Designing a nanobody against a Chloroflexota VOC domain-containing protein

Target, a VOC domain-containing protein from Chloroflexota: MLNKITGIIIWTDQLDIMVNFYKNLLGLTVHSIRPNFVTFDLGGERFNIGTHDKVFGMAKDPYRIMLNFEVDDIYEISNKLLANNISFLREPEKEHWGGLVATFSDPDGNILQLLQQK

Starting nanobody, numbered sequentially along the chain: QVKLEESGGGLVQAGGSLRLSCAASERPDDDVLNAWFRQAPGAEREFVAVIGWYGDRTYYADSVKGRFTISRDNAKVTVYLQMNNLKREDTAVYFCAVKRRKRSGGTTTVDTYWGQGTQVTVSS

Predicted complex (target, then binder):
Amino acid sequence: MLNKITGIIIWTDQLDIMVNFYKNLLGLTVHSIRPNFVTFDLGGERFNIGTHDKVFGMAKDPYRIMLNFEVDDIYEISNKLLANNISFLREPEKEHWGGLVATFSDPDGNILQLLQQK
Amino acid sequence: QVKLEESGGGLVQAGGSLRLSCAASERPDDDVLNAWFRQAPGAEREFVAVIGWYGDRTYYADSVKGRFTISRDNAKVTVYLQMNNLKREDTAVYFCAVKRRKRSGGTTTVDTYWGQGTQVTVSS
Repeated sequence: MLNKITGIIIWTDQLDIMVNFYKNLLGLTVHSIRPNFVTFDLGGERFNIGTHDKVFGMAKDPYRIMLNFEVDDIYEISNKLLANNISFLREPEKEHWGGLVATFSDPDGNILQLLQQK
Repeated sequence: QVKLEESGGGLVQAGGSLRLSCAASERPDDDVLNAWFRQAPGAEREFVAVIGWYGDRTYYADSVKGRFTISRDNAKVTVYLQMNNLKREDTAVYFCAVKRRKRSGGTTTVDTYWGQGTQVTVSS
């Protein structure tokens, strides 16, 4: 029986750009840095970015797996991202259940989502 | 085209305060996002603060949080950066920016207009 998801790995061919985005724009805390593999701590789990010899270029099916991040103030974070020229597929808007959602891309074109609970 | 002019920079002792101003040449027709960036010698330009589209929501870089305050007038012609408890590492050229929404096919991007910068130097 599976118990929980203990982490993720994002493979990329532009490690420095991807690491800078998640570290400095999204504010993830670095756990360890190795050649071609950087590990972040997020909510007690491992968020990893690394290079892989079979991974090149932009995401080819960017909606297939979508990471959804909980945030305390979606408007503040969205302003920071927009100030840093991040494109939004969806600026923060209210869902019918009362929460707020925003959608944008990382530098590889992976689709990311923010969620603010009400 | 909108032109931006920063003022209020200068030399200040560590622990001191400065207030930067950025004046736009024209009143914006639409809602705009205002930001401050800074660039120390030999470094890349880095984000400092933003006041944005969602009811004047603000965001600050961790290095300035609690010490700097961004604000703007009601007409959004003038944006300010109040800098308190200045440190040597705050020494940089400070640039204001105005950002406008550009919507295409439901996607939001931004166009950015920069000022020429004002020098802030913090001495020990």

All structures and binding outcomes here are computed predictions, not measurements.

1. What happens with K to N at position 99 and T to I at position 109, both in the binder's CDR3?

Result: Predicted binding is weaker, so the starting design stays. N99 still touches target A83 but lacks the lysine's hydrogen bonds to that residue's backbone and to N85. I109 only grazes target S87, where threonine packed. Either substitution could be responsible.

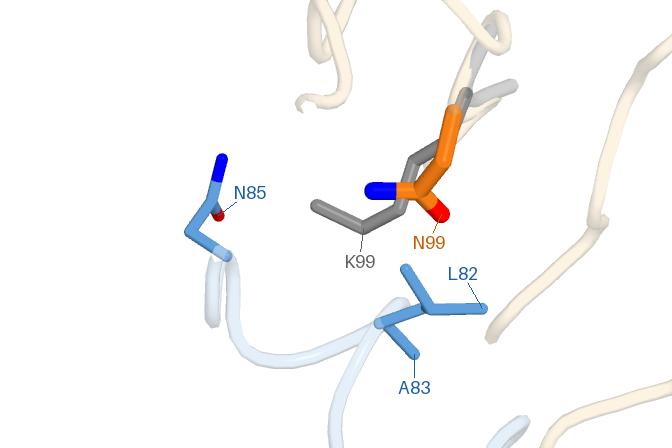
K to N at position 99 near target L82, A83 and N85, with the old side chain gray, the new orange and target residues blue. In every panel, a dashed line is a polar contact in that particular model; the text goes by what most predictions agree on, which may be fewer bonds.

2. How does the binder fare with A to R at position 35 in CDR1 and V to S at position 110 in CDR3?

Result: The pair is predicted to be severely damaging and is dropped. No reliable pose emerges. A35 lay just within reach of target A83, where arginine may not fit, and serine may poorly replace valine's packing against target L82 and N85.

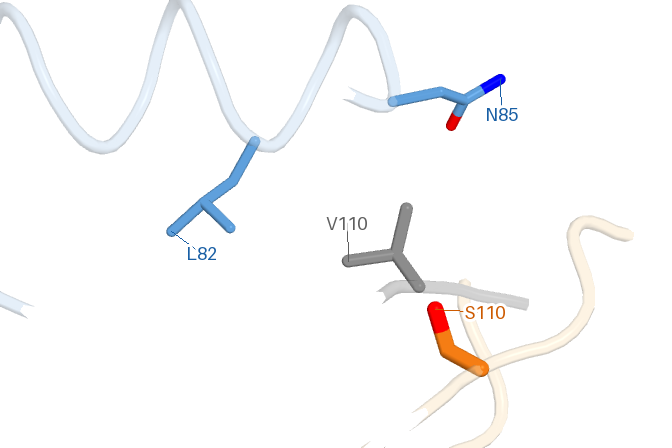
V to S at position 110, overlaid on the earlier pose, with target L82 and N85.

3. What about R to I at position 57 in CDR2, with K to N at position 99 and T to M at position 108 in CDR3?

Result: Predicted binding is much weaker, with no dependable pose, and the start is retained. Isoleucine cannot form R57's salt bridge to target D73, nor methionine T108's side-chain hydrogen bond to target E91. Their separate effects are unknown.

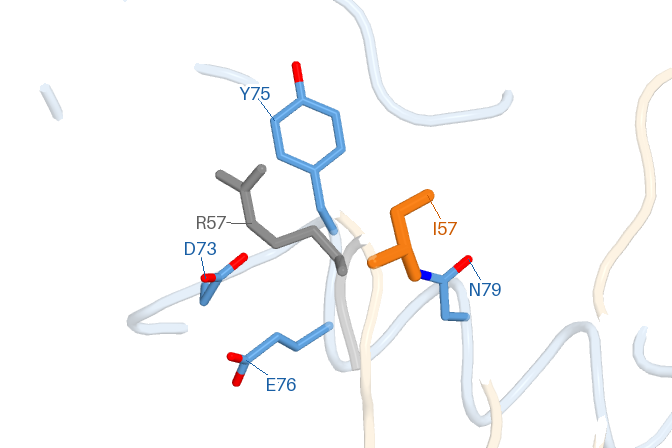
R to I at position 57, overlaid on the earlier pose, with target D73, Y75, E76 and N79.

4. What follows from Y to V at position 54 in CDR2 and V to A at position 110 in CDR3?

Result: The modelled interface deteriorates sharply, and neither is kept. Y54 spanned target Y75, N79, L82 and P92 and hydrogen-bonded to E91, whereas valine reaches only Y75. A110 holds on to target L82 but loses N85.

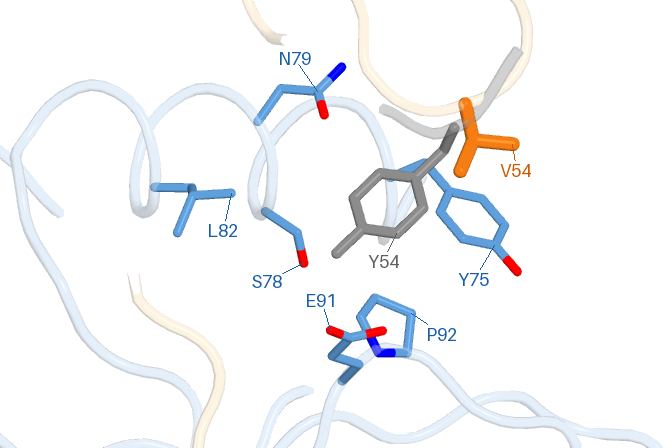
Y to V at position 54, with target Y75, S78, N79, L82, E91 and P92.

5. What does Y to F at position 59 in CDR2 do?

Result: It is predicted to be tolerated, without displacing the starting design. Phenylalanine still lies against target E76 and K80 and adds I77, suggesting that the tyrosine's hydroxyl is dispensable.

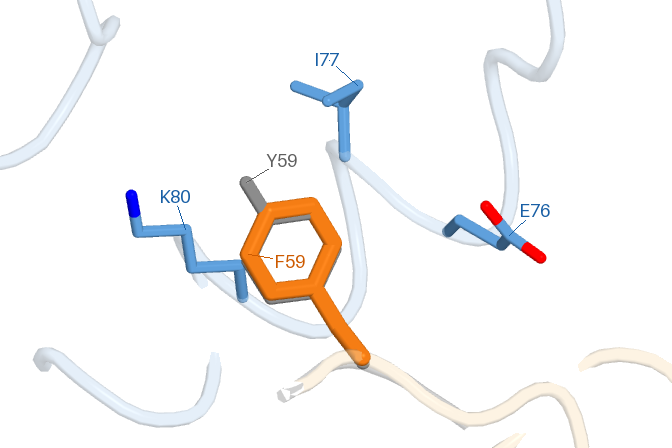
Y to F at position 59, with target E76, I77 and K80.

6. And Y to T at position 54?

Result: This substitution is predicted to destabilize the complex greatly and is discarded. Like valine, threonine touches only target Y75. Its hydroxyl does not recover the bond to E91, so the long reach of the aromatic side chain probably matters.

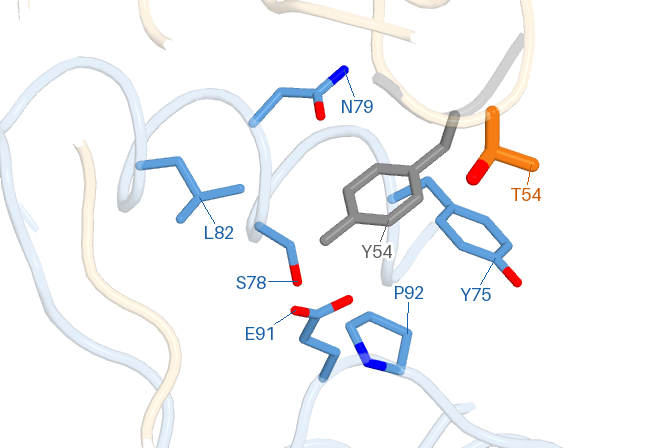
Y to T at position 54, with target Y75, S78, N79, L82, E91 and P92.

7. What comes of G to R at position 52 and T to R at position 58 in CDR2, plus G to A at position 106 in CDR3?

Result: Predicted binding is far weaker, with no trustworthy pose, so the start stands. The original residues only brushed the target, at N79, at E76, and at F88 and L89 respectively. Crowding or lost glycine flexibility is plausible, but the contacts do not settle it.

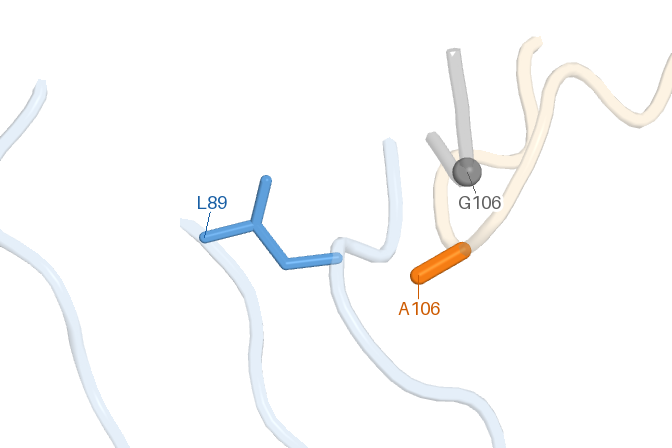
G to A at position 106, with target L89.

8. How does K to M at position 99 perform?

Result: The modelled interface improves, making this the best design so far. Methionine packs against target A83 and gives up the lysine's hydrogen bonds. Asparagine lost those too in step 1, so they seem inessential, and a long nonpolar side chain may simply suit the target's alanine better.

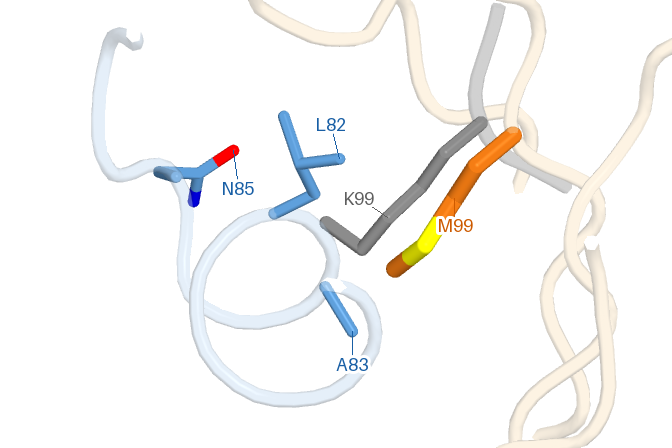
K to M at position 99, with target L82, A83 and N85.

9. What is the effect of G to Q at position 52 and R to S at position 57 in CDR2, with R to E at position 101 in CDR3?

Result: The set is predicted to be highly damaging and is rejected. No credible pose is found. Binder R57 and R101 formed salt bridges with target D73 and E91. Serine cannot supply the first, and glutamate may repel E91. Position 52 also gains bulk, confounding the explanation.

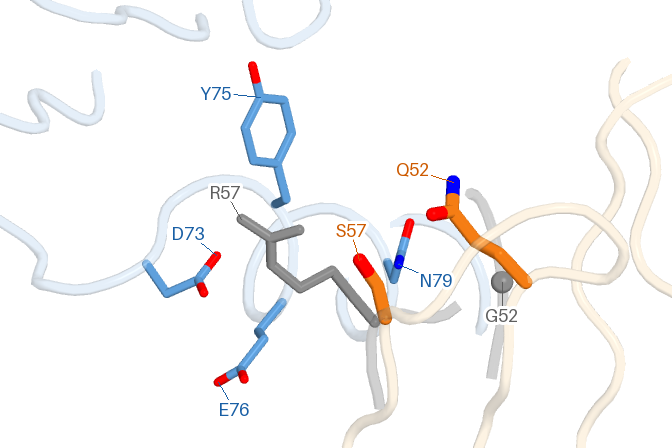
R to S at position 57 and G to Q at position 52, overlaid on the earlier pose, with target D73, Y75, E76 and N79.

10. What if P to A at position 28 in CDR1 joins W to P at position 53 in CDR2 and T to V at position 108 in CDR3?

Result: Predicted binding is essentially unchanged, and the step 8 design remains. Position 28 has no lasting target contact either way. P53 loses tryptophan's packing on target L82 and its backbone bond to N79. V108 loses the hydrogen bond to target E91 but retains the backbone pairing with F88.

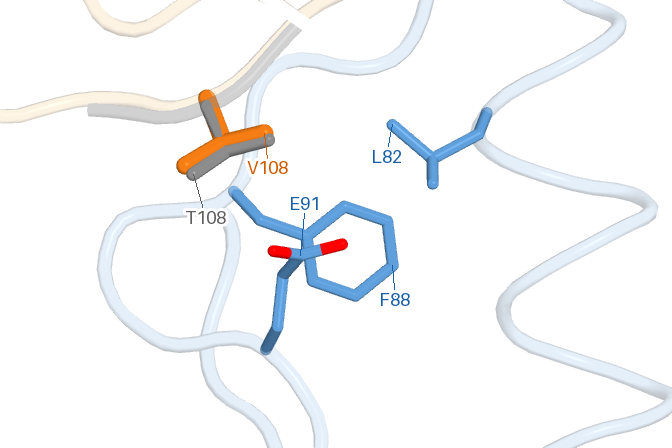
T to V at position 108, with target L82, F88 and E91.

11. Where do R to N at position 103 and T to Q at position 108, both in CDR3, lead?

Result: They are predicted to destabilize the complex and are left behind. N103 loses the salt bridge to target E91. Q108 keeps the same contacts as the tolerated valine, which points toward the lost charge, although no variant isolates it.

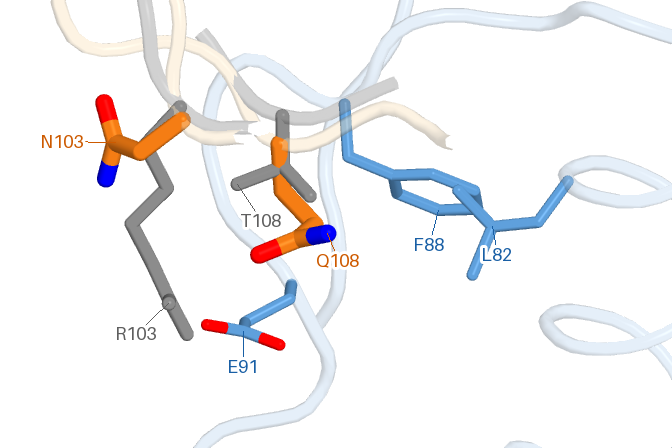
T to Q at position 108 and R to N at position 103, with target L82, F88 and E91.

12. What does R to K at position 57 bring?

Result: The modelled interface holds steady, and arginine stays. Lysine preserves the salt bridge to target D73 and the packing on Y75 and E76, suggesting that either long, positive side chain serves.

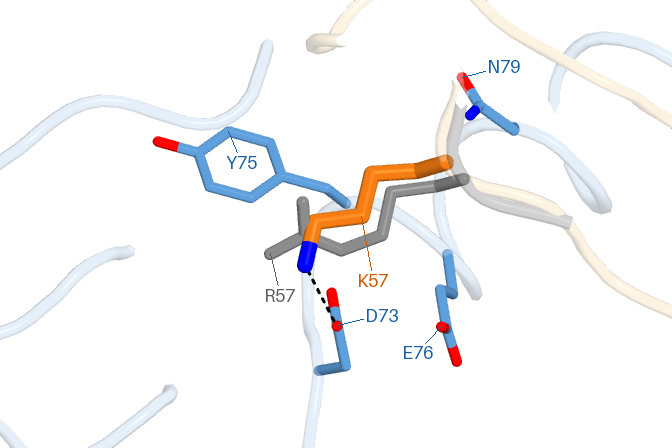
R to K at position 57, with target D73, Y75, E76 and N79.

13. How do T to R at position 107 and T to S at position 109, both in CDR3, play out?

Result: Predicted binding is stronger, and both join the best design so far. T107 packed only against target L89. Arginine extends across S87, F88 and L89 and hydrogen-bonds to S87 and S105, whose hydroxyls suit its donor groups. S109 settles against target S87. The arginine may contribute more, but it is not tested alone.

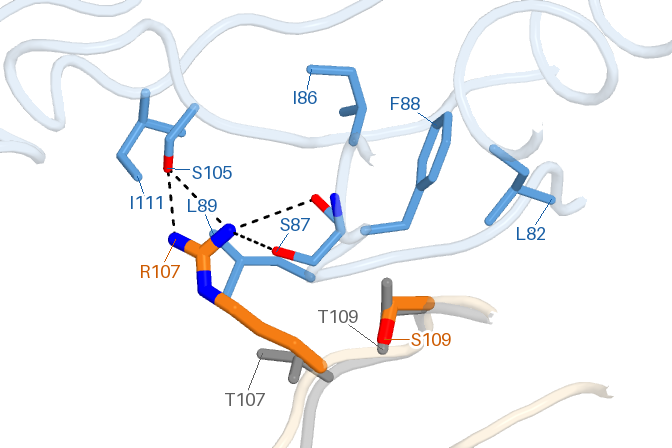
T to R at position 107 and T to S at position 109, with target L82, I86, S87, F88, L89, S105 and I111.

14. What happens in CDR2 with Y to R at position 54, T to I at position 58 and Y to D at position 59?

Result: The modelled interface deteriorates badly, so the step 13 design stays. The pose shifts, none of the new residues holds a target contact, and binder R57 loses its salt bridge to D73. Removing both rings probably undermines packing on the target helix, and aspartate may be repelled by target E76.

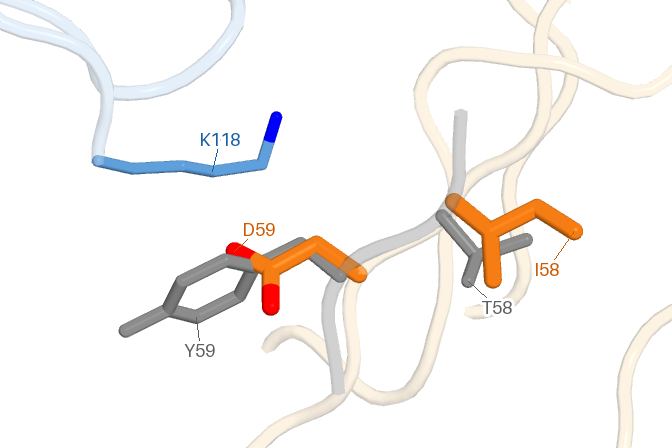
Y to D at position 59 and T to I at position 58, with the old binder overlaid on the new pose and target K118 drawn.

15. And W to L at position 53, G to R at position 55 and D to G at position 56, all in CDR2?

Result: The combination is predicted to be advantageous and is kept. R55 packs and hydrogen-bonds against target Y75, where glycine made no stable contact. L53 trades packing on target L82 for a backbone bond to N79, and binder Y54 gains contacts with S78 and N79. Position 56 stays clear of the target. The gain cannot be assigned to one substitution.

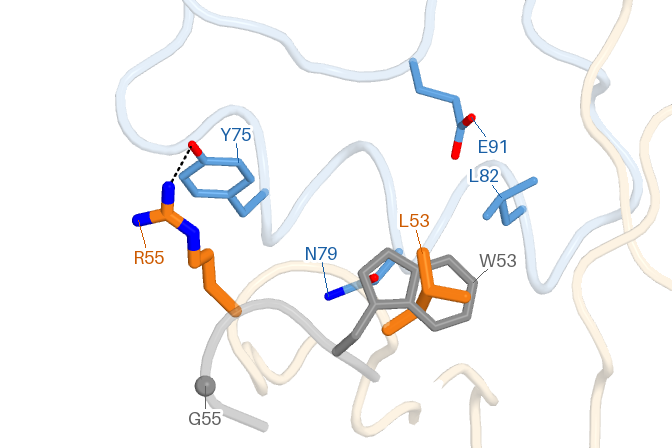
W to L at position 53 and G to R at position 55, with target Y75, N79, L82 and E91.

The best design overall combines steps 8, 13 and 15, and its predicted binding is much stronger than the start's: QVKLEESGGGLVQAGGSLRLSCAASERPDDDVLNAWFRQAPGAEREFVAVIGLYRGRTYYADSVKGRFTISRDNAKVTVYLQMNNLKREDTAVYFCAVMRRKRSGGRTSVDTYWGQGTQVTVSS

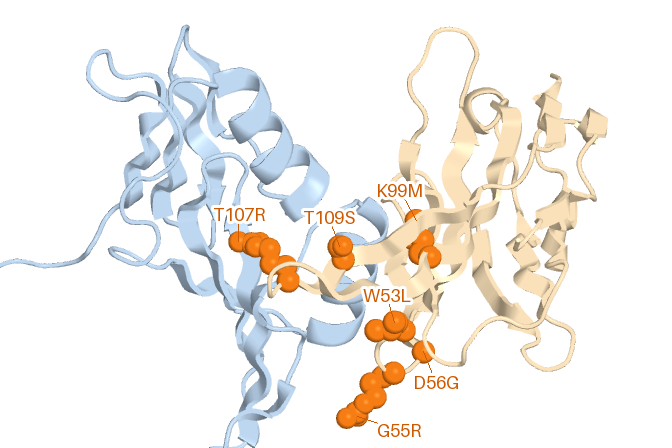
The final complex, with the target pale blue, the binder pale orange and side chains that differ from the start as orange spheres.

What does this target want? Along its helix from Y75 to N84, the predictions favor tyrosine at binder position 54, an aromatic ring at 59, methionine at 99 and probably valine at 110. They favor arginine or lysine at 57 for target D73, and apparently positive charge near target E91, supplied in the final design by binder R101. Binder position 108 pairs through its backbone with target F88 and accepts threonine or valine. Arginines at binder positions 55 and 107 add contacts with target Y75 and the strand around F88, though each is favored only in combination.

The predictions argue most clearly against a small side chain at binder position 54. Less certainly, they disfavor bulk at 35 or 52, shrinking 110, losing positive charge at 57 or 103, and acidic residues at 59 or 101.